Side-chain recognition at a strand edge of an SseB domain protein

The surface covered by the binder combined the exposed edge of a strand, a short helix bearing aspartate and alanines, and a proline-containing loop. It belonged to an SseB protein N-terminal domain-containing protein from Amycolatopsis, and its partner was a 63-residue minibinder. All structures and outcomes here were computed, so the effects are plausible predictions that no experiment has checked.

Target sequence: MSECVSEVPGAVPTDPVDAVLRLLADGRAEPRDLLEVLPGVVFGIAVDASGTAIVEPSPDGLPTVLVTTAPGHRERVDVPGWLDARLADLAAALPSDGVDVLLNPGGSTSRRVSAQSVRQAWLDAGTE

Starting binder: QRRRYRRFRAIFVKYYEDKGGKYPEERYALVLVPKDMSEEEVKERLEEIFADKPSYEVKEYVN

Predicted structure:
């Protein structure tokens, strides 16, 4: 019984960002804690057949790129492809205004992160 | 880590899509191109991607 591989998809975090997203959902972390872990993962950016990043409204209606924090989150999103990107590429791809990031779409801890926050995380990583 | 991972740049585009309603629907796209693609090649790429759409407008060439 104790030797079972992950019994529920949400039982074991896939990566440090997923771990913080779970803490945020439980009220046990602050949004700024997310910025500290964003450098630690390879993101998957959802792309269409042309290689264009897919932009969809988040649940609150704002345009977002669809981004996963690990390959295991990709099954929830029906898209033609994924582009691996580290924080630097993700931050560099976001317009000055109008497009945010939706982390782990379709998951119970999915969260919109502002483009400004993503860029701030990149700036913070460069200074520490 | 910082600069070495920047392999592409993006073009933020608003376009319209005919979904069968009375008016075209407003959509957004974030076109990803190699960092060193020329302005002329980018223009050709955008015309190709949006050829089947009623119209499109570049909102920003993201650096």
């Amino acid at each position: 019984m104790s030797e079972c591989v992950s019994e529920v998809p949400g039982a074991v975090p896939t990566d440090p960002v997923d771990a913080v997203l779970r803490l945020l959902a439980d009220g046990r972390a602050e949004p700024r804690d997310l910025l500290e872990v964003l450098p630690g993962v390879v993101f998957g950016i959802a792309v269409d057949a042309s290689g264009t990043a897919i932009v969809e409204p988040s649940p609150d209606g704002l345009p977002t790129v669809l981004v996963t924090t690990a390959p295991g989150h990709r099954e929830r999103v029906d898209v033609p492809g994924w582009l691996d990107a580290r924080l630097a590429d993700l931050a560099a791809a976001l317009p000055s205004d109008g497009v945010d990031v939706l982390l782990n779409p379709g998951g119970s801890t999915s969260r919109r992160v502002s483009a400004q926050s993503v860029r701030q995380a990149w700036l913070d990583a460069g200074t520490e | 880590q910082r600069r070495r991972y920047r392999r592409f740049r993006a073009i933020f585009v608003k376009y319209y899509e005919d979904k069968g309603g009375k008016y075209p629907e407003e959509r957004y796209a974030l076109v990803l191109v190699p960092k060193d693609m020329s302005e002329e090649e980018v223009k050709e790429r955008l015309e190709e991607i949006f050829a089947d759409k009623p119209s499109y407008e570049v909102k920003e060439y993201v650096n």

Each mutant was made from, and compared with, the best design up to that point, called the template. Edited residues always belong to the binder, and the residues they touched belong to the target.

The first mutant carried Phe12Trp, in the binder's first strand, where phenylalanine lay against the target's Pro95 and Val99. It scored above the starting design and became the template. Tryptophan kept those partners and reached Gly98, so the broader ring probably covered the loop more fully. The gain came even though binder Arg7 lost its salt bridge to target Asp89.

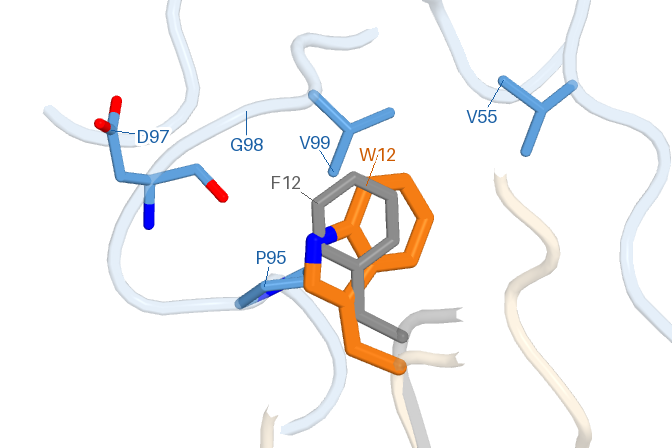
Phe12Trp beside Pro95, Gly98 and Val99, with the old side chain in gray, the new in orange and target residues in blue. Throughout, dashed lines are the polar contacts of just the one model drawn; only those that persist from model to model count as bonds in the text.

Arg27Leu, Leu30Ser and Leu32Met altered the second strand. Arg27 had no lasting partner, both leucines touched target Ala53, and Leu30 also met Pro95 and shared a backbone hydrogen bond with Ala53. The mutant ranked far lower, with no reliable placement on the target. Serine may have left too little nonpolar surface beside the strand pairing, though its effect was not isolated.

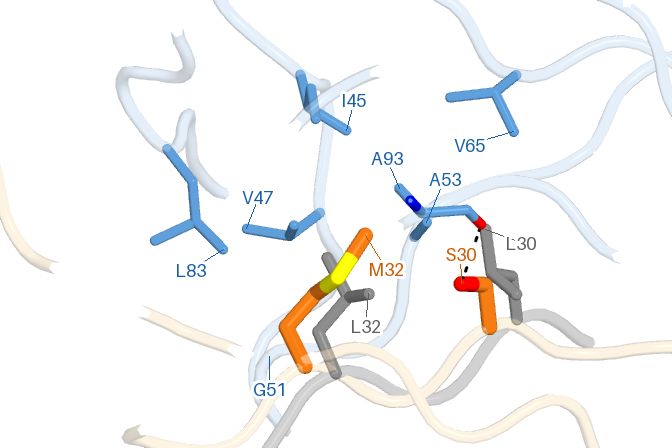
Leu30Ser and Leu32Met near target Ala53, Val65 and Ala93.

Trp12Tyr, Leu30Ile and Ile49Val came together. Trp12 covered Pro95, Gly98 and Val99, Leu30 held Ala53 and Pro95, and Ile49, in the binder's helix, grazed Ser50 and Thr52. The calculation favored this mutant, and all three edits were kept. The binder shifted, Tyr12 retained Pro95 and Val99, Ile30 added Val55, and binder Arg7 regained its salt bridge. Isoleucine's branched side chain suits strands and may have fitted this nonpolar patch better, but no single edit could be credited.

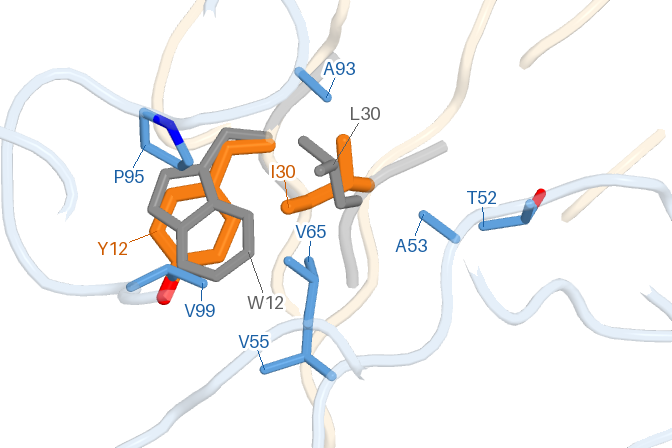
Leu30Ile and Trp12Tyr with target Ala53, Val55, Pro95 and Val99.

Phe8Ile replaced a first-strand ring resting on Leu83 and Asp89, while Lys22Gly changed a loop residue with no steady partner. The pair ranked higher and passed into the template. Ile8 gave up Leu83 but lay against Asp89 and hydrogen-bonded to it through the backbone. A smaller side chain may have let the strand approach more closely, although Gly22, still away from the target, could have helped the binder's fold.

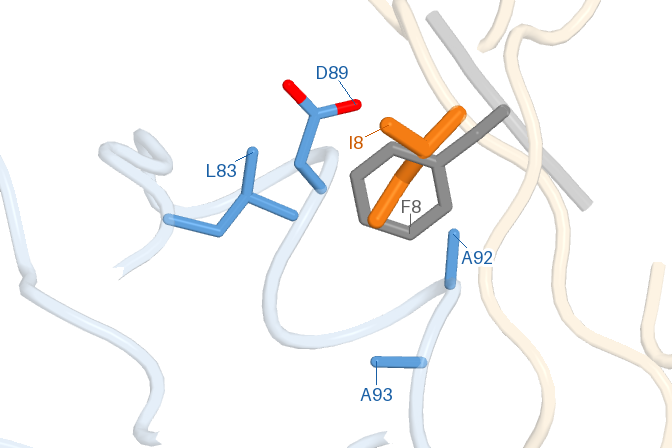
Phe8Ile near target Leu83, Asp89 and Ala93.

In the binder's N-terminal tail, Arg2Asn and Arg3Ile removed arginines that respectively leaned on and brushed Trp122. This mutant scored below the template. The pose moved, and Ile3 formed backbone hydrogen bonds with Trp82 and Asp84 and touched Leu83. Binder Arg6 lost Ala92, and Arg7 lost its backbone bond to Asp89, so the new tail contacts seemed a poor exchange.

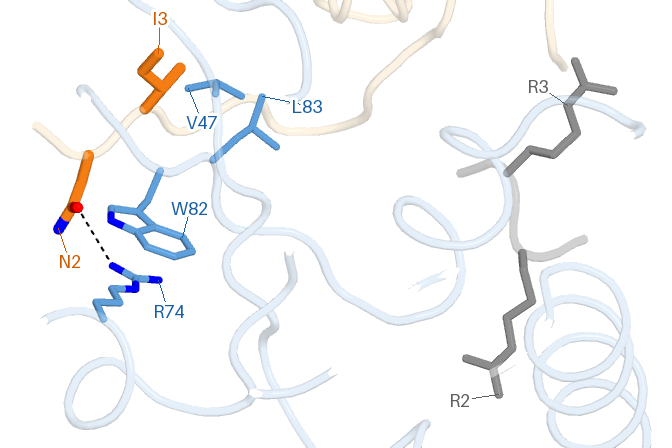
Arg2Asn and Arg3Ile near target Arg74, Trp82 and Leu83.

Arg6Tyr, Ile8Arg and Ala29Asn changed residues that sat against Ala92, held Asp89 and skimmed Thr52, respectively. The calculation strongly disfavored the combination, which had no dependable pose. Arginine near an aspartate might seem attractive, but the larger side chains at 8 and 29 may have lacked room.

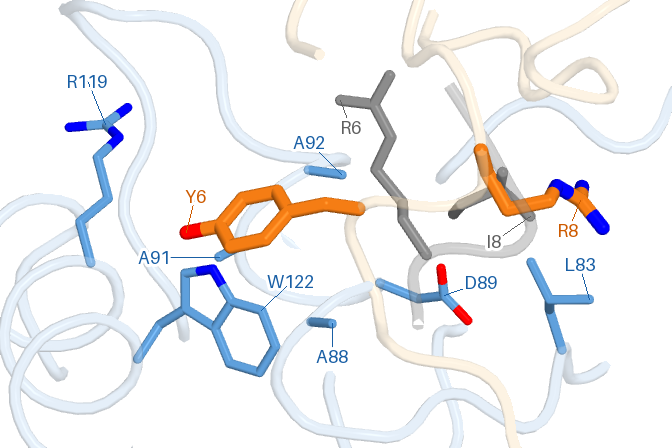
Arg6Tyr and Ile8Arg near target Asp89, Ala92 and Trp122.

Arg2Asn was next paired with Arg9Lys. Arg2 rested on Trp122, and Arg9, in the first strand, had no regular contact. The mutant ranked about level with the template and was not kept. Neither new residue engaged the target, while binder Arg4 and Arg6 found the backbone of target Gly126 and Ala88. The contact between Arg2 and Trp122 appeared dispensable.

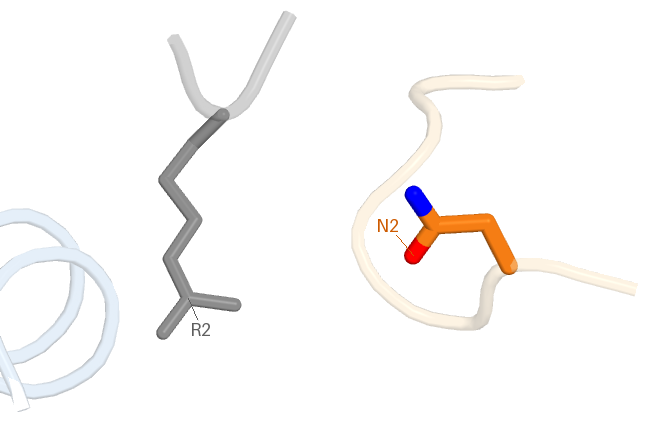
Arg2Asn, with no target residue close enough to be drawn.

Ala29Ile was made alone, at a second-strand alanine that only just reached Thr52. It scored far below the template, and the complex could no longer be modelled with confidence. A faint contact evidently did not mean spare room. Isoleucine probably crowded either the strand pairing or the binder's own core.

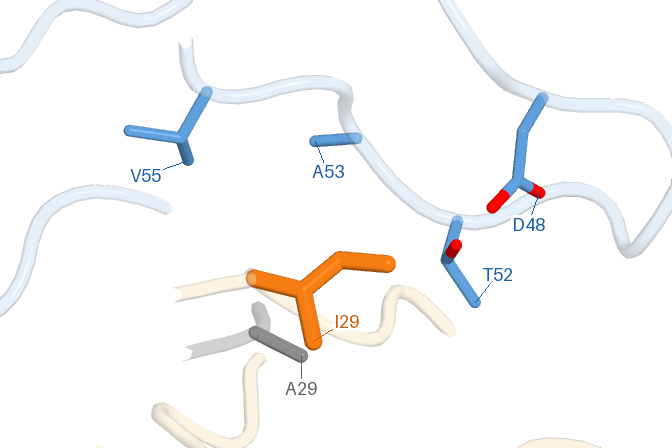
Ala29Ile beside target Thr52, Ala53 and Val55.

Another mutant combined Arg7Lys, Val31Gln and Leu32Met. Arg7 hydrogen-bonded to Asp89 through its backbone, Val31 grazed Thr52, and Leu32 lay on Ala53 and Ala93. The result ranked much lower. Gln31 gained a hydrogen bond to Thr52 and Met32 added Leu83, but Lys7 scarcely reached Asp89 and binder Ile30 lost its packing against Ala53. The added contacts apparently did not make up for those losses, or for replacing a strand-forming valine.

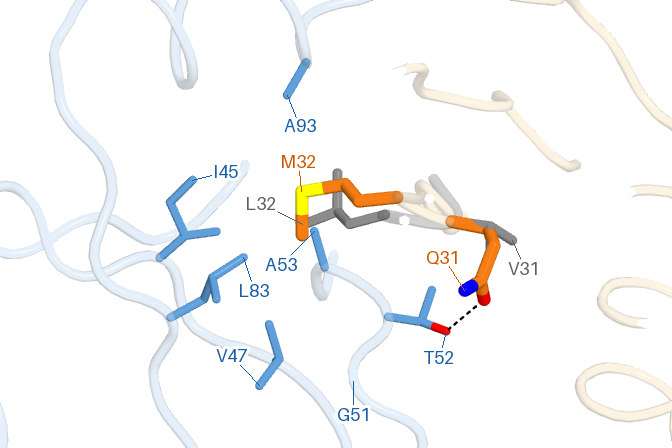
Val31Gln and Leu32Met near target Thr52, Ala53, Leu83 and Ala93.

Arg2Pro, Tyr5Phe and Arg6Met edited the tail, where Arg2 touched Trp122, Tyr5 had no steady partner and Arg6 touched Ala92. The mutant was heavily disfavored. Pro2 left the target, Phe5 brushed Asp89, Met6 kept Ala92, and binder Leu32 lost Ala93. These modest changes did not explain so large a fall, though removing positive charge near an acidic surface may have contributed.

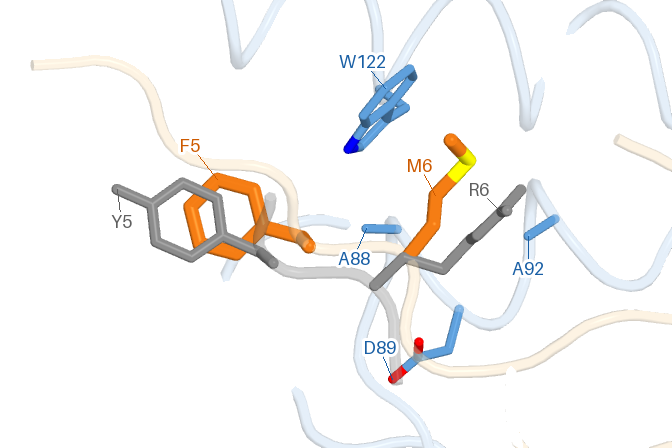
Tyr5Phe and Arg6Met near target Ala88, Asp89 and Ala92.

Arg6Lys, Tyr12Gln and Ala29Val replaced the residue on Ala92, the ring on Pro95 and Val99, and the alanine near Thr52. This mutant fell far below the template and had no trustworthy pose. Either the loss of the ring or another enlargement at position 29 could have been responsible.

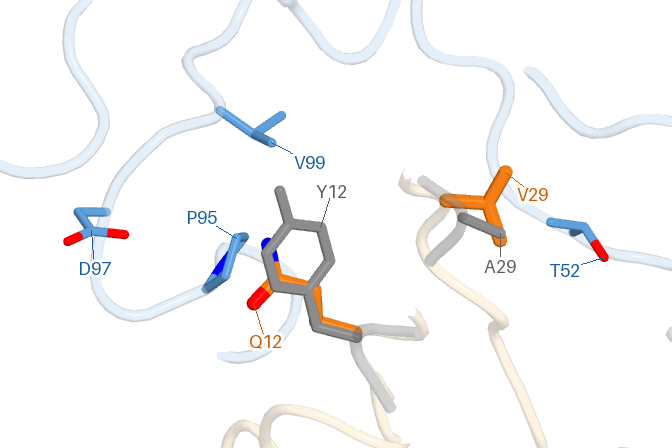
Tyr12Gln and Ala29Val with target Thr52, Pro95 and Val99.

Gln1Asn, Arg2Asn and Leu46Val followed. Gln1 skimmed Gly126, Arg2 lay on Trp122, and Leu46, in the binder's helix, made no lasting target contact. The mutant ranked higher and became the template. Asn1 and Asn2 only grazed Thr127 and Arg86, and binder Ile30 lost its packing on Ala53, so the contacts did not account for the gain. Val46 remained off the target and might have acted through the binder's fold.

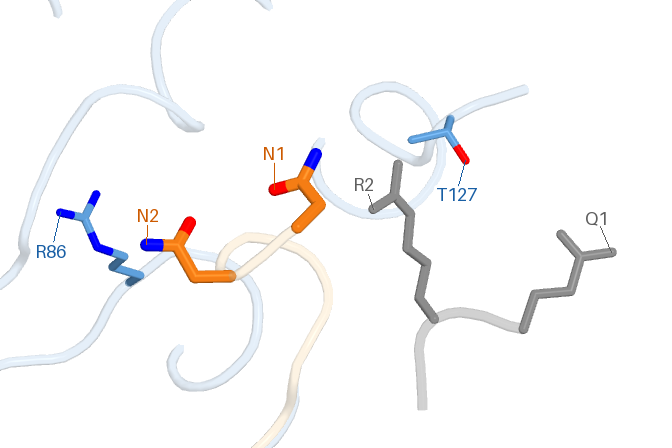
Gln1Asn and Arg2Asn near target Arg86 and Thr127.

Arg3Ile was then joined with Arg45Lys. Arg3 lightly touched Ala88 and Trp122, and Arg45 reached from the binder's helix to hydrogen-bond with the backbone of Ser50. The pair scored below the template. Lysine preserved that bond and binder Leu32 gained Leu83, but Ile3 had no steady partner, which suggested the tail edit as the cause.

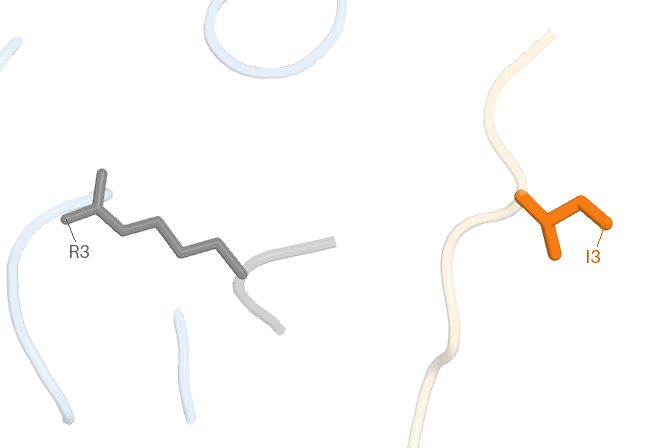
Arg3Ile, with no target residue near enough to appear.

Arg4Ser, Ile30Leu and Arg45Lys were combined. Arg4 brushed Ala88 and Trp122, Ile30 paired with Ala53 while covering Val55 and Pro95, and Arg45 bonded to Ser50. The calculation disfavored this mutant by a wide margin. Leu30 and Lys45 kept the same partners, whereas Ser4 lost contact and binder Leu32 left Ala93. A poorer fit at 30 or the lost tail charge may have mattered, but the contacts gave little explanation.

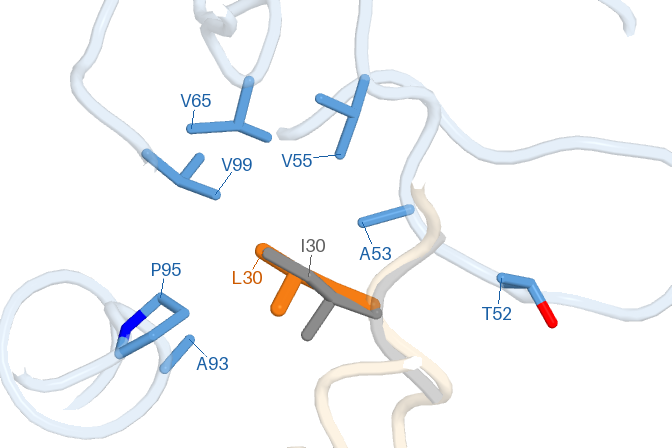
Ile30Leu among target Ala53, Val55 and Pro95.

Arg3Ile was also tested singly, removing the arginine that grazed Ala88 and Trp122. It ranked lower than the template. Ile3 again lacked a stable contact, and binder Leu32 again gained Leu83. This edit was therefore enough to explain the decline seen when it accompanied Arg45Lys. Arginine may have supplied a loose attraction to the acidic target, or simply suited an exposed position better.

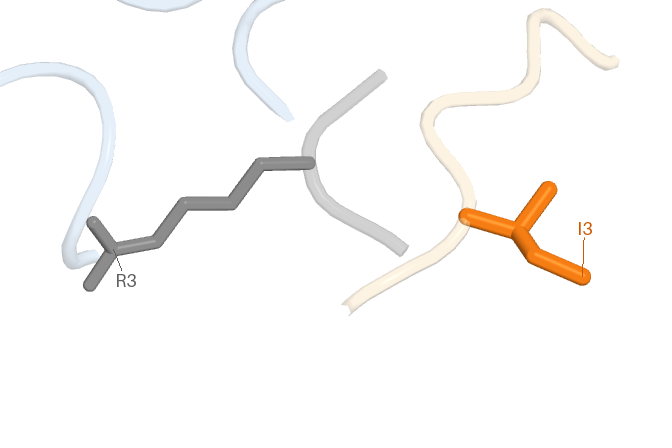
The single edit Arg3Ile, with no target residue within drawing distance.

Tyr5Gly, Arg7His and Tyr12Asn altered a light contact with Ala88, the salt bridge and backbone bond to Asp89, and the ring over Pro95 and Val99. The mutant scored far below the template, with no convincing bound arrangement. Histidine is shorter than arginine and mostly uncharged, and asparagine offers little nonpolar surface, so both the helix and the loop may have been released.

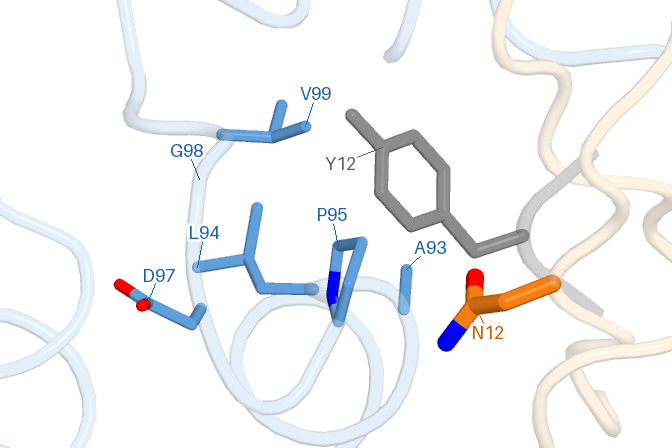
Tyr12Asn beside target Pro95, Gly98 and Val99.

Arg7Gln and Tyr12Arg changed those same holds on Asp89 and on Pro95 and Val99. With them came Glu60Met, at a third-strand residue that lay against Pro95 and Ser96 and hydrogen-bonded to the serine's side chain and backbone. This mutant ranked far lower and could not be placed reliably. Each edit plausibly mismatched its partner: glutamine lacked the charge, arginine the ring, and methionine the hydrogen-bonding carboxylate.

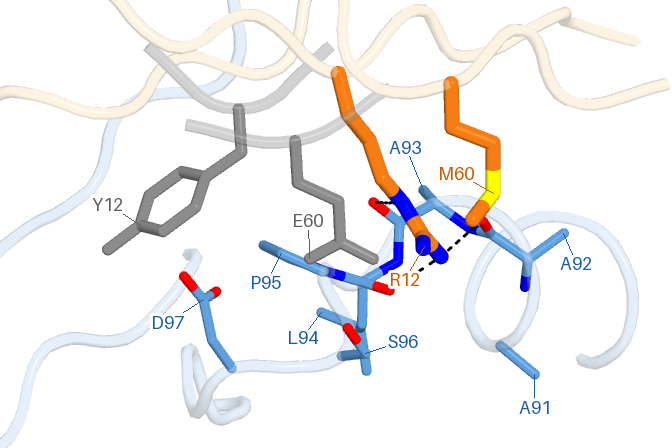
Tyr12Arg and Glu60Met near target Pro95, Ser96 and Asp97.

Arg7Phe and Arg27Trp replaced arginines that formed salt bridges with Asp89 and Glu56, and Ile30Gln replaced the side chain over Val55 and Pro95. The calculation strongly disfavored the mutant, whose position on the target was uncertain. Uncharged rings facing acids and an amide on a nonpolar patch were all likely liabilities, though their shares could not be separated.

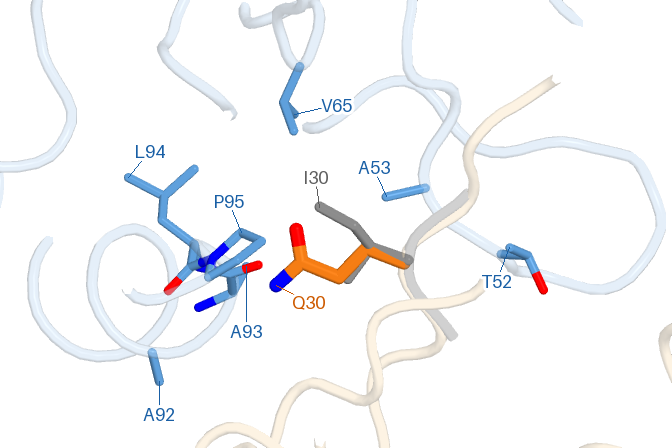
Ile30Gln near target Ala53, Val65 and Pro95.

The best design was the mutant that introduced Gln1Asn, Arg2Asn and Leu46Val. Relative to the start, it also carried Phe8Ile, Phe12Tyr, Lys22Gly, Leu30Ile and Ile49Val. It ranked far higher than the starting binder, and its interface was predicted with confidence.

Final binder: NNRRYRRIRAIYVKYYEDKGGGYPEERYAIVLVPKDMSEEEVKERVEEVFADKPSYEVKEYVN

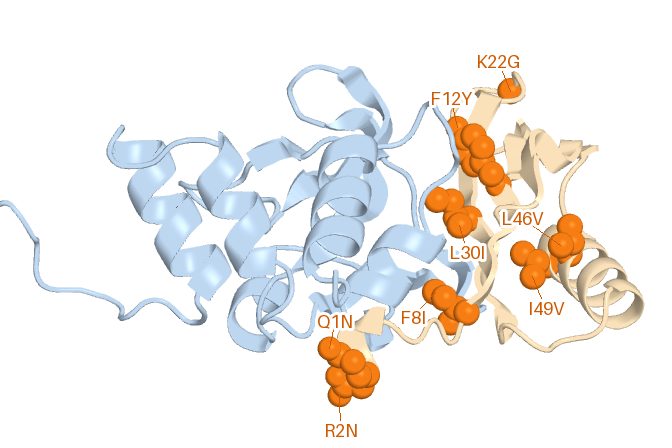
The final complex, with the target in pale blue, the binder in pale orange and side chains that differ from the start as orange spheres.

On this target, the predictions favored a binder strand paired with the backbone of Ala53, with nonpolar side chains alongside. Isoleucine at binder position 30 covered target Val55 and Pro95, Tyr28 met Val55, and Leu32 covered Ala53 and Ala93. The target's Pro95 and Val99 suited an aromatic ring at position 12, and its helix suited compact residues, with binder Ile8 against Asp89 and Ala10 against Ala93.

Around this center, the favored design set binder Arg7 against target Asp89, Arg27 against Glu56, Arg45 against the Ser50 backbone, and Glu60 against Ser96. Lysine also kept the bond at 45, and the tail's arginine could be spared at 2.

The clearest things to avoid, each shown by a single edit, were isoleucine in place of the small Ala29 and isoleucine in place of Arg3. The predictions also went against every mutant that otherwise enlarged position 29, replaced Arg7, removed the ring at 12 or made position 30 polar, although those edits always came with others.